# Tuning an antibody against a phycobilisome protein

The starting design is an antibody Fv modelled against a protein from the phycobilisome, the light-harvesting antenna of cyanobacteria. All structures and binding outcomes here are computed, not measured.

Starting design: VH: QVQLQQSGPRLVRPSQTLSLTCAISGDSITRSLIAWSWIRQSPSRGLEWLGRTIYLDKWRNDYAVSVKSRITVNPDTSRNQFTLQLNSVTPEDTALYYCAREGVLANAFDIWGQGTLVTVSS VL: QSALTQPASVSGSPGQSITISCTGTSSEFRRKNSVSWYQQHPDKAPKVLLYEVSKRPSGVSSRFSGSKSGNTASLTISGLQAEDQADYHCSSLGPKDLMVFGGGTKLTVL

Target: MTEPIPPITLPPSENPQLEGQWLQQRLLRWLDTEFIPEAVNQMIAQRAAQIFMRQRMEGENDLGSLVIAIVTEMQSFDFSKSFYGEFAIANAVSDLLLESLGIDRCCGQ

Structure prediction before any mutation:
Amino acid sequence: MTEPIPPITLPPSENPQLEGQWLQQRLLRWLDTEFIPEAVNQMIAQRAAQIFMRQRMEGENDLGSLVIAIVTEMQSFDFSKSFYGEFAIANAVSDLLLESLGIDRCCGQ
Amino acid sequence: QVQLQQSGPRLVRPSQTLSLTCAISGDSITRSLIAWSWIRQSPSRGLEWLGRTIYLDKWRNDYAVSVKSRITVNPDTSRNQFTLQLNSVTPEDTALYYCAREGVLANAFDIWGQGTLVTVSS
Amino acid sequence: QSALTQPASVSGSPGQSITISCTGTSSEFRRKNSVSWYQQHPDKAPKVLLYEVSKRPSGVSSRFSGSKSGNTASLTISGLQAEDQADYHCSSLGPKDLMVFGGGTKLTVL
């Protein structure tokens, strides 16, 4: 049975702004390497990181809630010039966060 | 235990609307990060994802390009069920139709309905 | 026409290992963890075998394993048994969050 993301709580953020900058850089790298560099990739990474940073500043540490916020708020982002959609972006963010915590998501990452 | 129970007519005439219902037990249609999908199967096309409905801050639908002009998936929270409507059917829409629970982060279908064979014929 | 390419059929003898491939274009399939596999016996609904490339749901035998390299995902069945005779389907998250399926593979146990 496939489950939603396991209930994981991130440690409280010591520096949400630095976390956001890290996420933006790593997500941009992911976007540019998983397919091709698209001009819109910078805006996608920036928007996802801004959503994440705001949630962390507001005290949201539950991984599932952070992912829901990204999917939900990026519905307003114009993906017309992108290969991706917000589900793919939220999945990539989840993987990057789990990797940064040393939580191993099995094979094919 | 989560179960999906399908219902609907098995014979539809060309140019009419195919309508199917999928009733959910053991789970909520508004469950977070879960979408509710329709998939069909025919010998010539194999499995074909048709579309989904998902509750985020409101209901959102996504549809396969091949059917986007003809398809509607409607959630019904009061009955905990969702429907497929496919307009203007032709014999090429003859297929075995499944509803399925879709994990949108896992990108997988973990619970399937029993299947409904729909024949489109004069 | 399916977006993901699978062989139409494969066969093996009891006790052998077999591998079923699922190949996409580089743009549609290179995402790390979006691949899933389904087993379908005649007249039955598909049943998820693997998700996120290689994860097994509870109740799925460890004889089923998955991997992905480049544009090709693989389902491997070790210790082949008669009840493994079925159709096998791959699926992935395609462009714009639209889901896609492979064409399916019929496994015959000789």
């Amino acid at each position: 049975m496939t489950e939603p993301i396991p209930p994981i709580t991130l440690p409280p953020s010591e520096n949400p702004q630095l976390e956001g900058q890290w996420l933006q850089q790593r997500l941009l790298r992911w976007l540019d390497t998983e397919f091709i560099p698209e001009a819109v990739n910078q805006m996608i990474a920036q928007r996802a990181a801004q959503i994440f940073m705001r949630q962390r500043m507001e005290g949201e540490n539950d991984l599932g809630s952070l992912v829901i916020a990204i999917v939900t708020e990026m519905q307003s982002f114009d993906f017309s010039k992108s290969f991706y959609g917000e589900f793919a972006i939220a999945n990539a963010v989840s993987d990057l966060l789990l990797e940064s915590l040393g939580i191993d998501r099995c094979c094919g990452q | 235990q989560v179960q999906l129970q399908q219902s609907g007519p098995r014979l539809v005439r060309p140019s009419q609307t195919l309508s199917l219902t999928c009733a959910i037990s053991g789970d909520s249609i508004t469950r977070s990060l879960i979408a509710w999908s329709w998939i069909r199967q025919s010998p010539s096309r194999g499995l074909e994802w048709l579309g989904r409905t998902i509750y985020l801050d409101k209901w959102r639908n996504d549809y396969a390009v091949s059917v986007k002009s003809r398809i509607t998936v409607n959630p019904d929270t009061s009955r905990n069920q969702f429907t497929l409507q496919l307009n203007s059917v032709t014999p090429e829409d003859t297929a075995l139709y499944y509803c399925a629970r879709e994990g949108v982060l896992a990108n997988a279908f973990d619970i399937w309905g029993q299947g409904t064979l729909v024949t489109v014929s004069s | 026409q399916s977006a993901l390419t699978q062989p139409a059929s494969v066969s093996g003898s009891p006790g052998q290992s077999i591998t079923i491939s699922c190949t996409g274009t580089s743009s549609e399939f290179r995402r790390k963890n979006s691949v899933s596999w389904y087993q379908q016996h005649p007249d039955k609904a598909p049943k998820v075998l693997l998700y996120e490339v290689s994860k097994r749901p509870s109740g799925v035998s460890s004889r089923f394993s998955g991997s992905k390299s480049g544009n090709t995902a693989s389902l491997t069945i070790s210790g082949l048994q008669a009840e493994d005779q079925a159709d096998y389907h791959c699926s992935s998250l395609g462009p714009k969050d639209l889901m896609v399926f492979g064409g399916g593979t019929k496994l015959t146990v000789l």

H: and L: mark the antibody's heavy and light chains, and unprefixed residues belong to the target. Numbering runs sequentially along each chain.

At the start, CDR-H2, CDR-H3 and CDR-L3 gather around the target's F87. CDR-H1 and CDR-H2 rest on the helix spanning V67 to Q75, while CDR-L3 follows the loop from S82 to G85. Both chains also touch the target's N-terminal tail.

## Round 1

The mutation is K to L at position L:32, in CDR-L1, where lysine only grazes E34. The prediction: a better binder, which becomes the current lead.

Leucine makes no lasting contact with the target, so the contacts do not explain the gain.

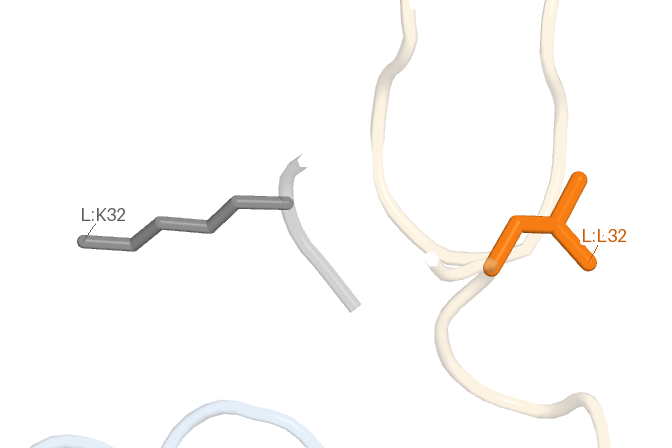
K to L at L:32, with the old binder overlaid on the new pose, old side chain gray and new orange; target residues, blue in close-ups, are too distant to appear. These views use one predicted model apiece and draw its polar contacts as dashes; a bond that most other predictions lack is treated as absent in the text.

## Round 2

Four mutations arrive together: A to G at position H:106, F to V at L:29, R to G at L:30, and Y to D at L:51. Beforehand, H:A106 brushes M1, L:F29 has no stable partner, L:R30 rests against I36, and the framework residue L:Y51 lies on M1. The modelled interface is likely better than the current lead's, and all four carry forward.

Now H:G106 skims F87, L:V29 skims F83, L:G30 lightly meets E34, F35 and F83, and L:D51 sits against T2. In CDR-H3, H:V104 moves from F87 to I5, while H:L105 trades I5 and V67 for V71 and F87. Smaller side chains may let the loops settle better, but no single mutation can take the credit.

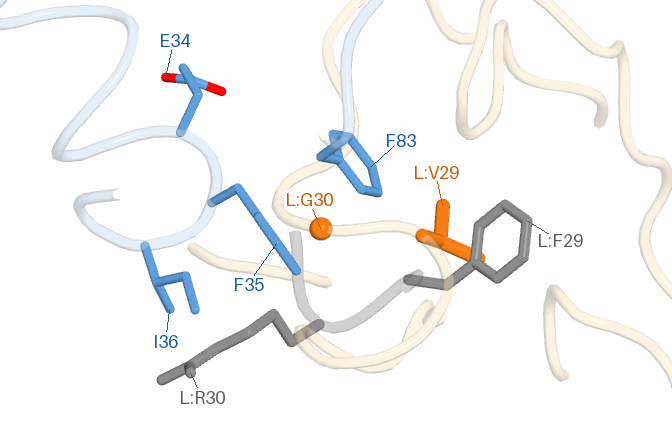
R to G at L:30 and F to V at L:29, with E34, F35, I36 and F83.

## Round 3

This round combines R to M at position H:52, D to I at H:110, L to M at L:93, and P to W at L:95. H:R52 and L:L93 flank F87, with the leucine also touching A88. L:P95 rests on F83, while H:D110 contacts M1 and hydrogen-bonds to the T2 backbone. The variant's predicted grip is far looser than before, and it is dropped.

No reliable pose emerges. Disturbed packing around F87 or crowding by the bulky tryptophan could be responsible, but the effects cannot be separated.

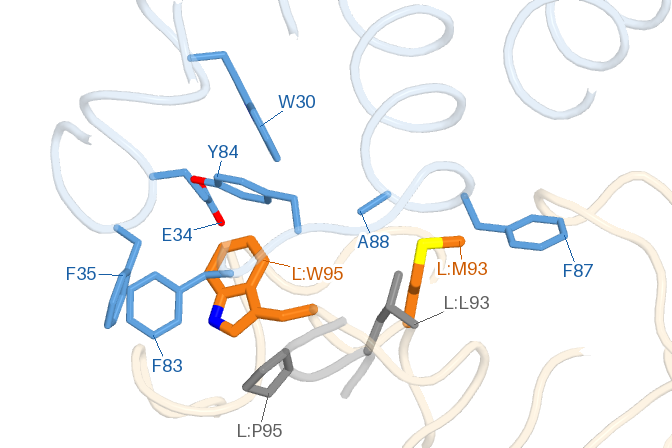
P to W at L:95 and L to M at L:93, with target residues including F83, F87 and A88.

## Round 4

E to N at position L:28 removes a CDR-L1 charge that sits just within reach of F83. For binding to the target, the computed result is rough parity, so the current lead stays.

Asparagine touches F83 just as faintly, suggesting that neither side chain contributes much.

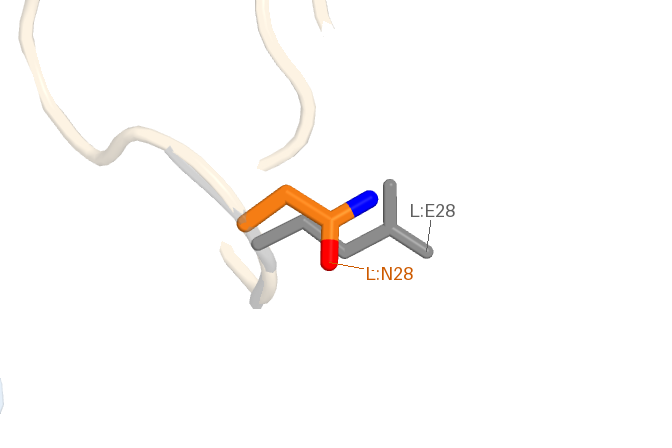
E to N at L:28, with no target residue near enough to draw.

## Round 5

D to V at position L:97 replaces a CDR-L3 aspartate that nestles against G85 and F87. It hydrogen-bonds to the backbone of E86, F87 and A88, despite E86's like charge. The prediction: a far worse binder, so aspartate stays.

Valine keeps only the F87 contact. The pose shifts, H:I54 and H:R60 leave F87, and H:D57 loses its bond to Q75. E86 to A88 begin a helix, where exposed backbone NH groups welcome an acceptor. Aspartate probably caps that helix, which valine's hydrocarbon side chain cannot do.

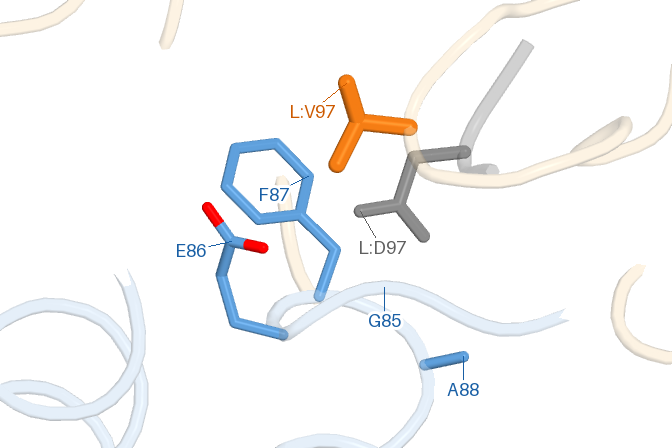
D to V at L:97, with G85, E86, F87 and A88.

## Round 6

D to Q at position H:57 alters a CDR-H2 residue that leans on T72 and hydrogen-bonds to Q75. The modelled interface is likely about equal to the current lead's, and the mutation is left behind.

Glutamine keeps the T72 contact but loses the hydrogen bond. That bond may be worth little, as is common when water can substitute.

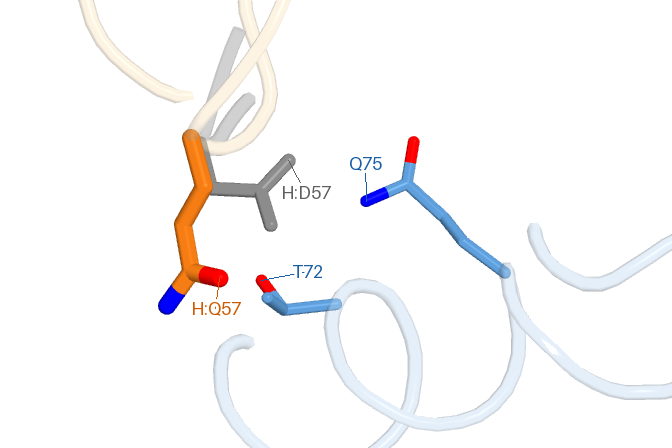
D to Q at H:57, with T72 and Q75.

## Round 7

D to E at position H:110 lengthens the CDR-H3 acid that touches M1 and bonds to the T2 backbone. The expected grip is about as tight as before, so aspartate remains.

Glutamate lies against T2 without the hydrogen bond. The target's tail may be flexible enough to accommodate either length.

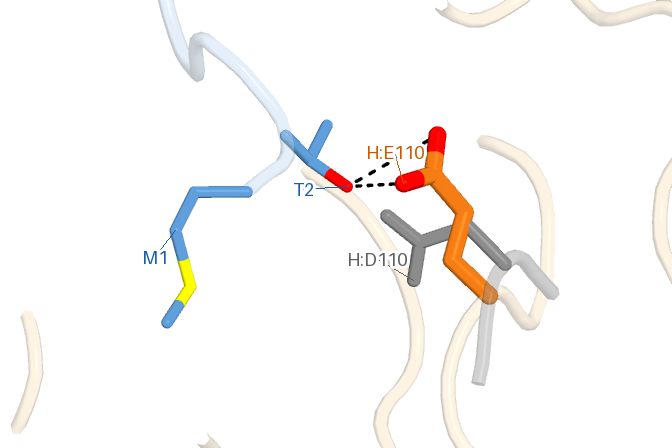
D to E at H:110, with M1 and T2.

## Round 8

R to S at position H:52 shortens a CDR-H2 side chain that presses on F87. In predicted binding, the result is a large loss relative to the current lead, which keeps its arginine.

The variant has no dependable pose. Arginine's long chain and flat, charged tip suit an aromatic ring, and serine is probably too short to substitute. Losing this arginine may also have contributed in round 3.

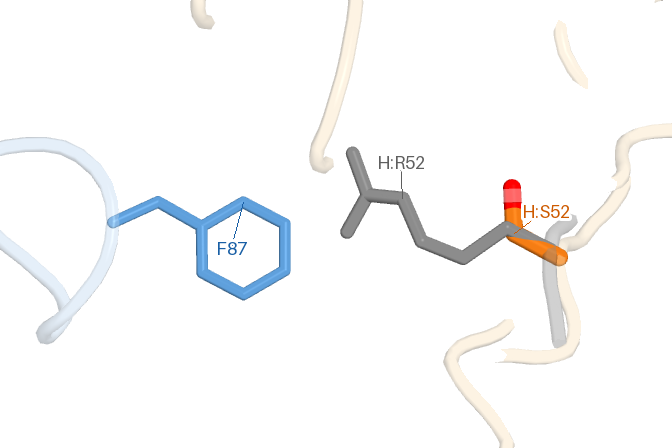
R to S at H:52 beside F87, with the variant overlaid on the earlier pose.

## Round 9

L to Y at position H:105 changes a CDR-H3 residue that contacts V71, F87 and N91, and whose backbone bonds to N91. The prediction: a worse binder, so leucine stays.

Tyrosine instead meets I5, P6, N91, S94 and the target's R105, hydrogen-bonding to the last two. H:V104 switches from I5 to F87, H:L33 gains V67, and H:I34 gains P4. These additions apparently fail to repay the loss of leucine's hydrophobic fit and backbone bond.

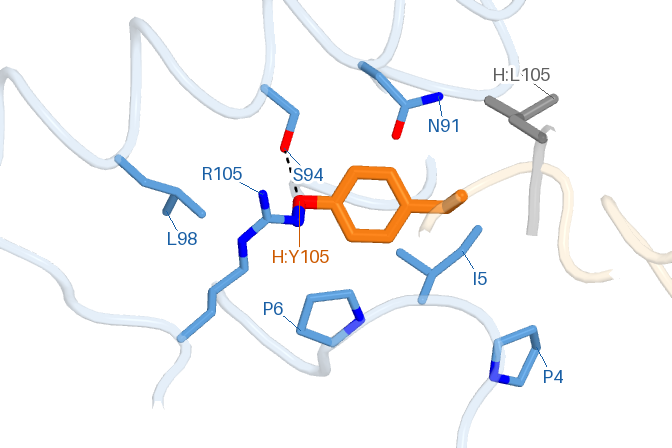
L to Y at H:105, with target residues including I5, P6, N91, S94 and R105.

## Round 10

S to V at position H:32 puts a hydrophobic group in CDR-H1, where serine scarcely reaches I68. The computed interface likely matches the current lead's, and serine is retained.

Valine does settle against I68, but perhaps buries too little surface to matter.

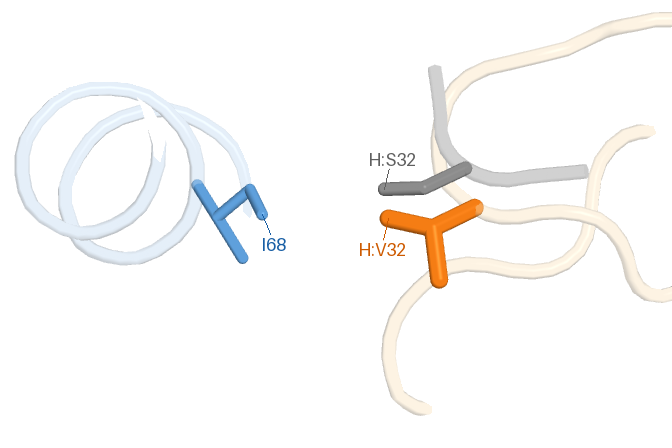
S to V at H:32, with I68.

## Round 11

N to P at position H:107 replaces a CDR-H3 asparagine with no consistent target contact. The variant's predicted grip is tighter than before, and it becomes the current lead.

Proline sits against N91. H:L33 picks up V67, H:I34 picks up P4, and H:V104 moves from I5 to F87, while H:L105 leaves V71 and F87. Similar shifts accompany the loss in round 9, so the likelier explanation is proline itself, adding a contact and restraining the loop with its ring.

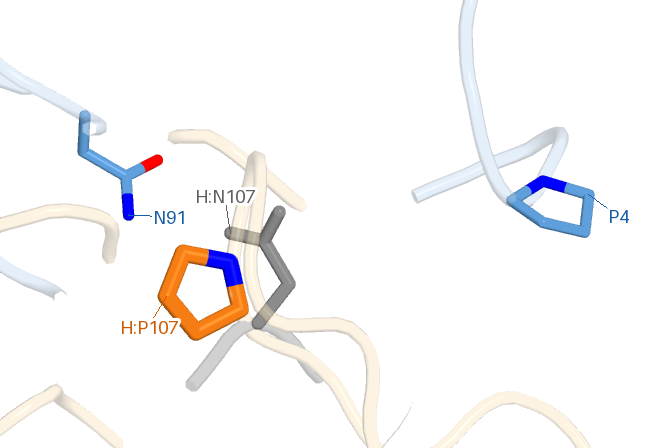
N to P at H:107, with P4 and N91.

## Round 12

L to T at position L:32 exchanges the leucine from round 1, which still has no regular partner on the target. In modelled binding, the result is near parity with the current lead, so leucine stays.

Threonine just brushes W30. Since two quite different residues serve alike, the earlier gain may owe more to removing lysine than to adding leucine.

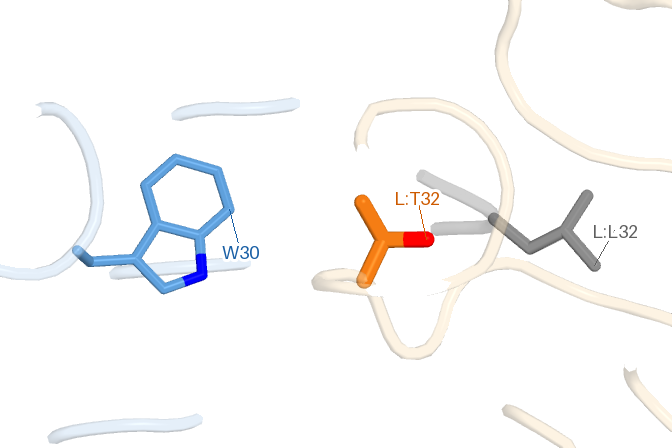
L to T at L:32 near W30, with the old binder overlaid on the new pose.

## Round 13

R to G at position L:31 removes a CDR-L1 side chain that lies against E34 and forms a salt bridge with it. Their backbones also share a hydrogen bond. The prediction: essentially no change in binding, and the current lead stands.

Only the backbone bond survives. The salt bridge may do little more than repay the cost of drawing its charges out of water.

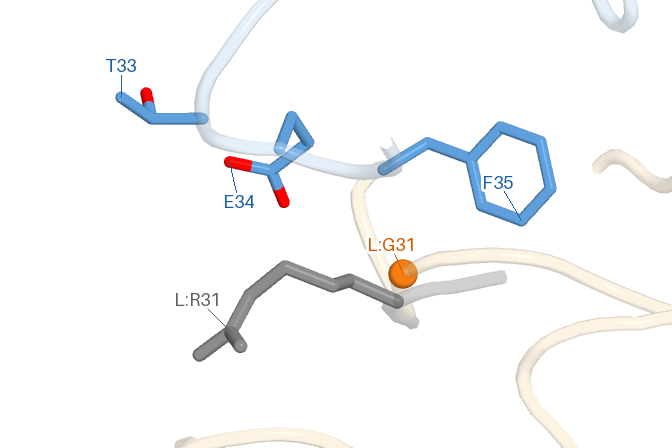
R to G at L:31, with T33, E34 and F35.

## Round 14

The mutations are L to Y at position H:56, G to R at H:106, P to A at H:107, and P to N at L:57. H:L56 rests on V71 and Q75, the H:G106 backbone bonds to N91, H:P107 contacts N91, and L:P57 grazes T2. The modelled interface is likely far worse than the current lead's, and none is kept.

H:Y56 spreads over V71, T72, Q75 and F87, bonding to E86 and, through its backbone, Q75. L:N57 bonds to the M1 backbone, H:R106 meets P4, and H:L105 gains I5 and F87. However, H:104, H:106 and H:107 all lose their links to N91, H:L33 leaves V67, and H:D57 loses its Q75 bond. Disruption around N91 is a plausible cause, though no mutation is tested alone.

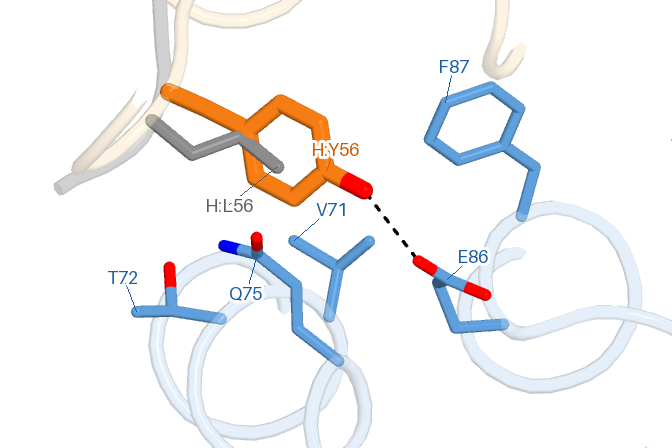
L to Y at H:56, with V71, T72, Q75, E86 and F87.

## Round 15

D to R at position L:51 reverses a framework charge that now only skims T2. The predicted grip is neither appreciably tighter nor looser, so aspartate stays.

Arginine finds no lasting contact, suggesting that the sign of the charge matters little here.

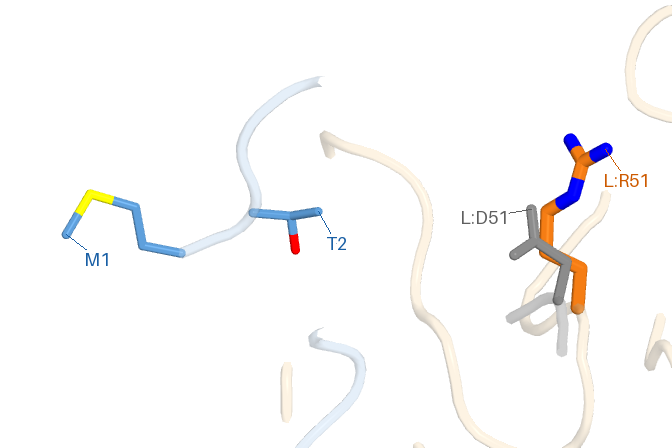
D to R at L:51, with M1 and T2.

## Round 16

S to I at position L:34 enlarges a CDR-L1 residue in faint contact with N91. For computed binding, the result is about level with the current lead, which is retained.

Isoleucine fits against N91, while H:D110 loses M1. These changes may cancel, or both may be minor.

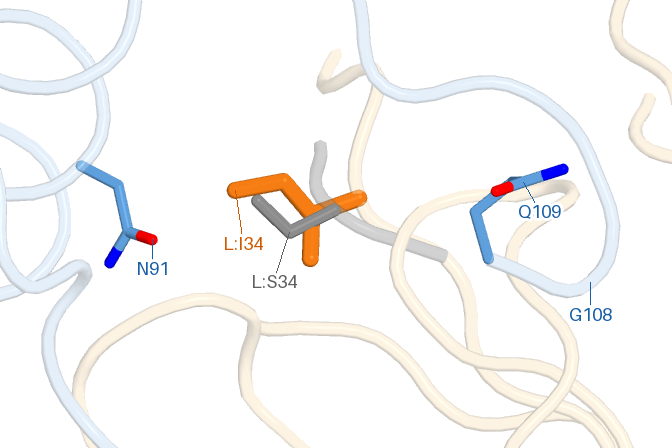
S to I at L:34, with N91, G108 and Q109.

## The best design

The round 11 design is the best overall, with far better predicted binding than the start. It carries six mutations, giving H:G106, H:P107, L:V29, L:G30, L:L32 and L:D51.

Final design: VH: QVQLQQSGPRLVRPSQTLSLTCAISGDSITRSLIAWSWIRQSPSRGLEWLGRTIYLDKWRNDYAVSVKSRITVNPDTSRNQFTLQLNSVTPEDTALYYCAREGVLGPAFDIWGQGTLVTVSS VL: QSALTQPASVSGSPGQSITISCTGTSSEVGRLNSVSWYQQHPDKAPKVLLDEVSKRPSGVSSRFSGSKSGNTASLTISGLQAEDQADYHCSSLGPKDLMVFGGGTKLTVL

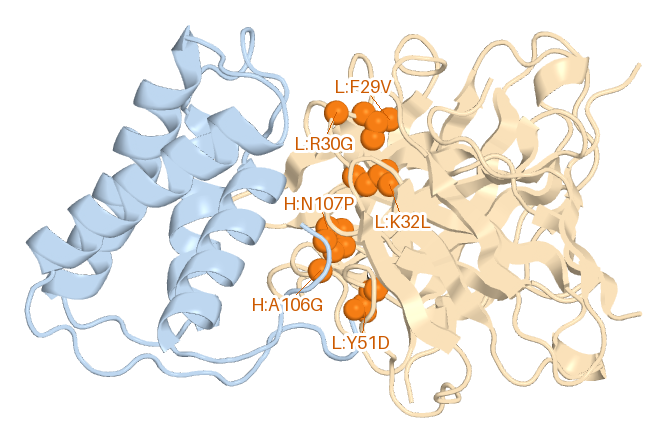
The final complex, with the target pale blue, the binder pale orange and mutated side chains as orange spheres.

## What this target wants

The predictions favor surrounding F87 and capping the start of its helix. The clearest evidence supports a long, flat-tipped arginine at H:52 and a hydrogen-bond-accepting aspartate at L:97. Hydrophobic H:I54, H:V104 and L:L93 complete the enclosure, and H:R60 pairs with E86, though none of these is tested alone.

They also favor a CDR-H3 held against N91, with leucine rather than tyrosine at H:105, proline at H:107, and backbone bonds from H:V104 and H:G106. At L:32, uncharged leucine or threonine appears preferable to lysine.

The changes to avoid are those that strip the helix cap, shorten H:R52 or add bulk to the tip of CDR-H3. Extra hydrophobic contact at H:32 or L:34, and charge changes at H:57, L:28, L:31 or L:51, make little predicted difference.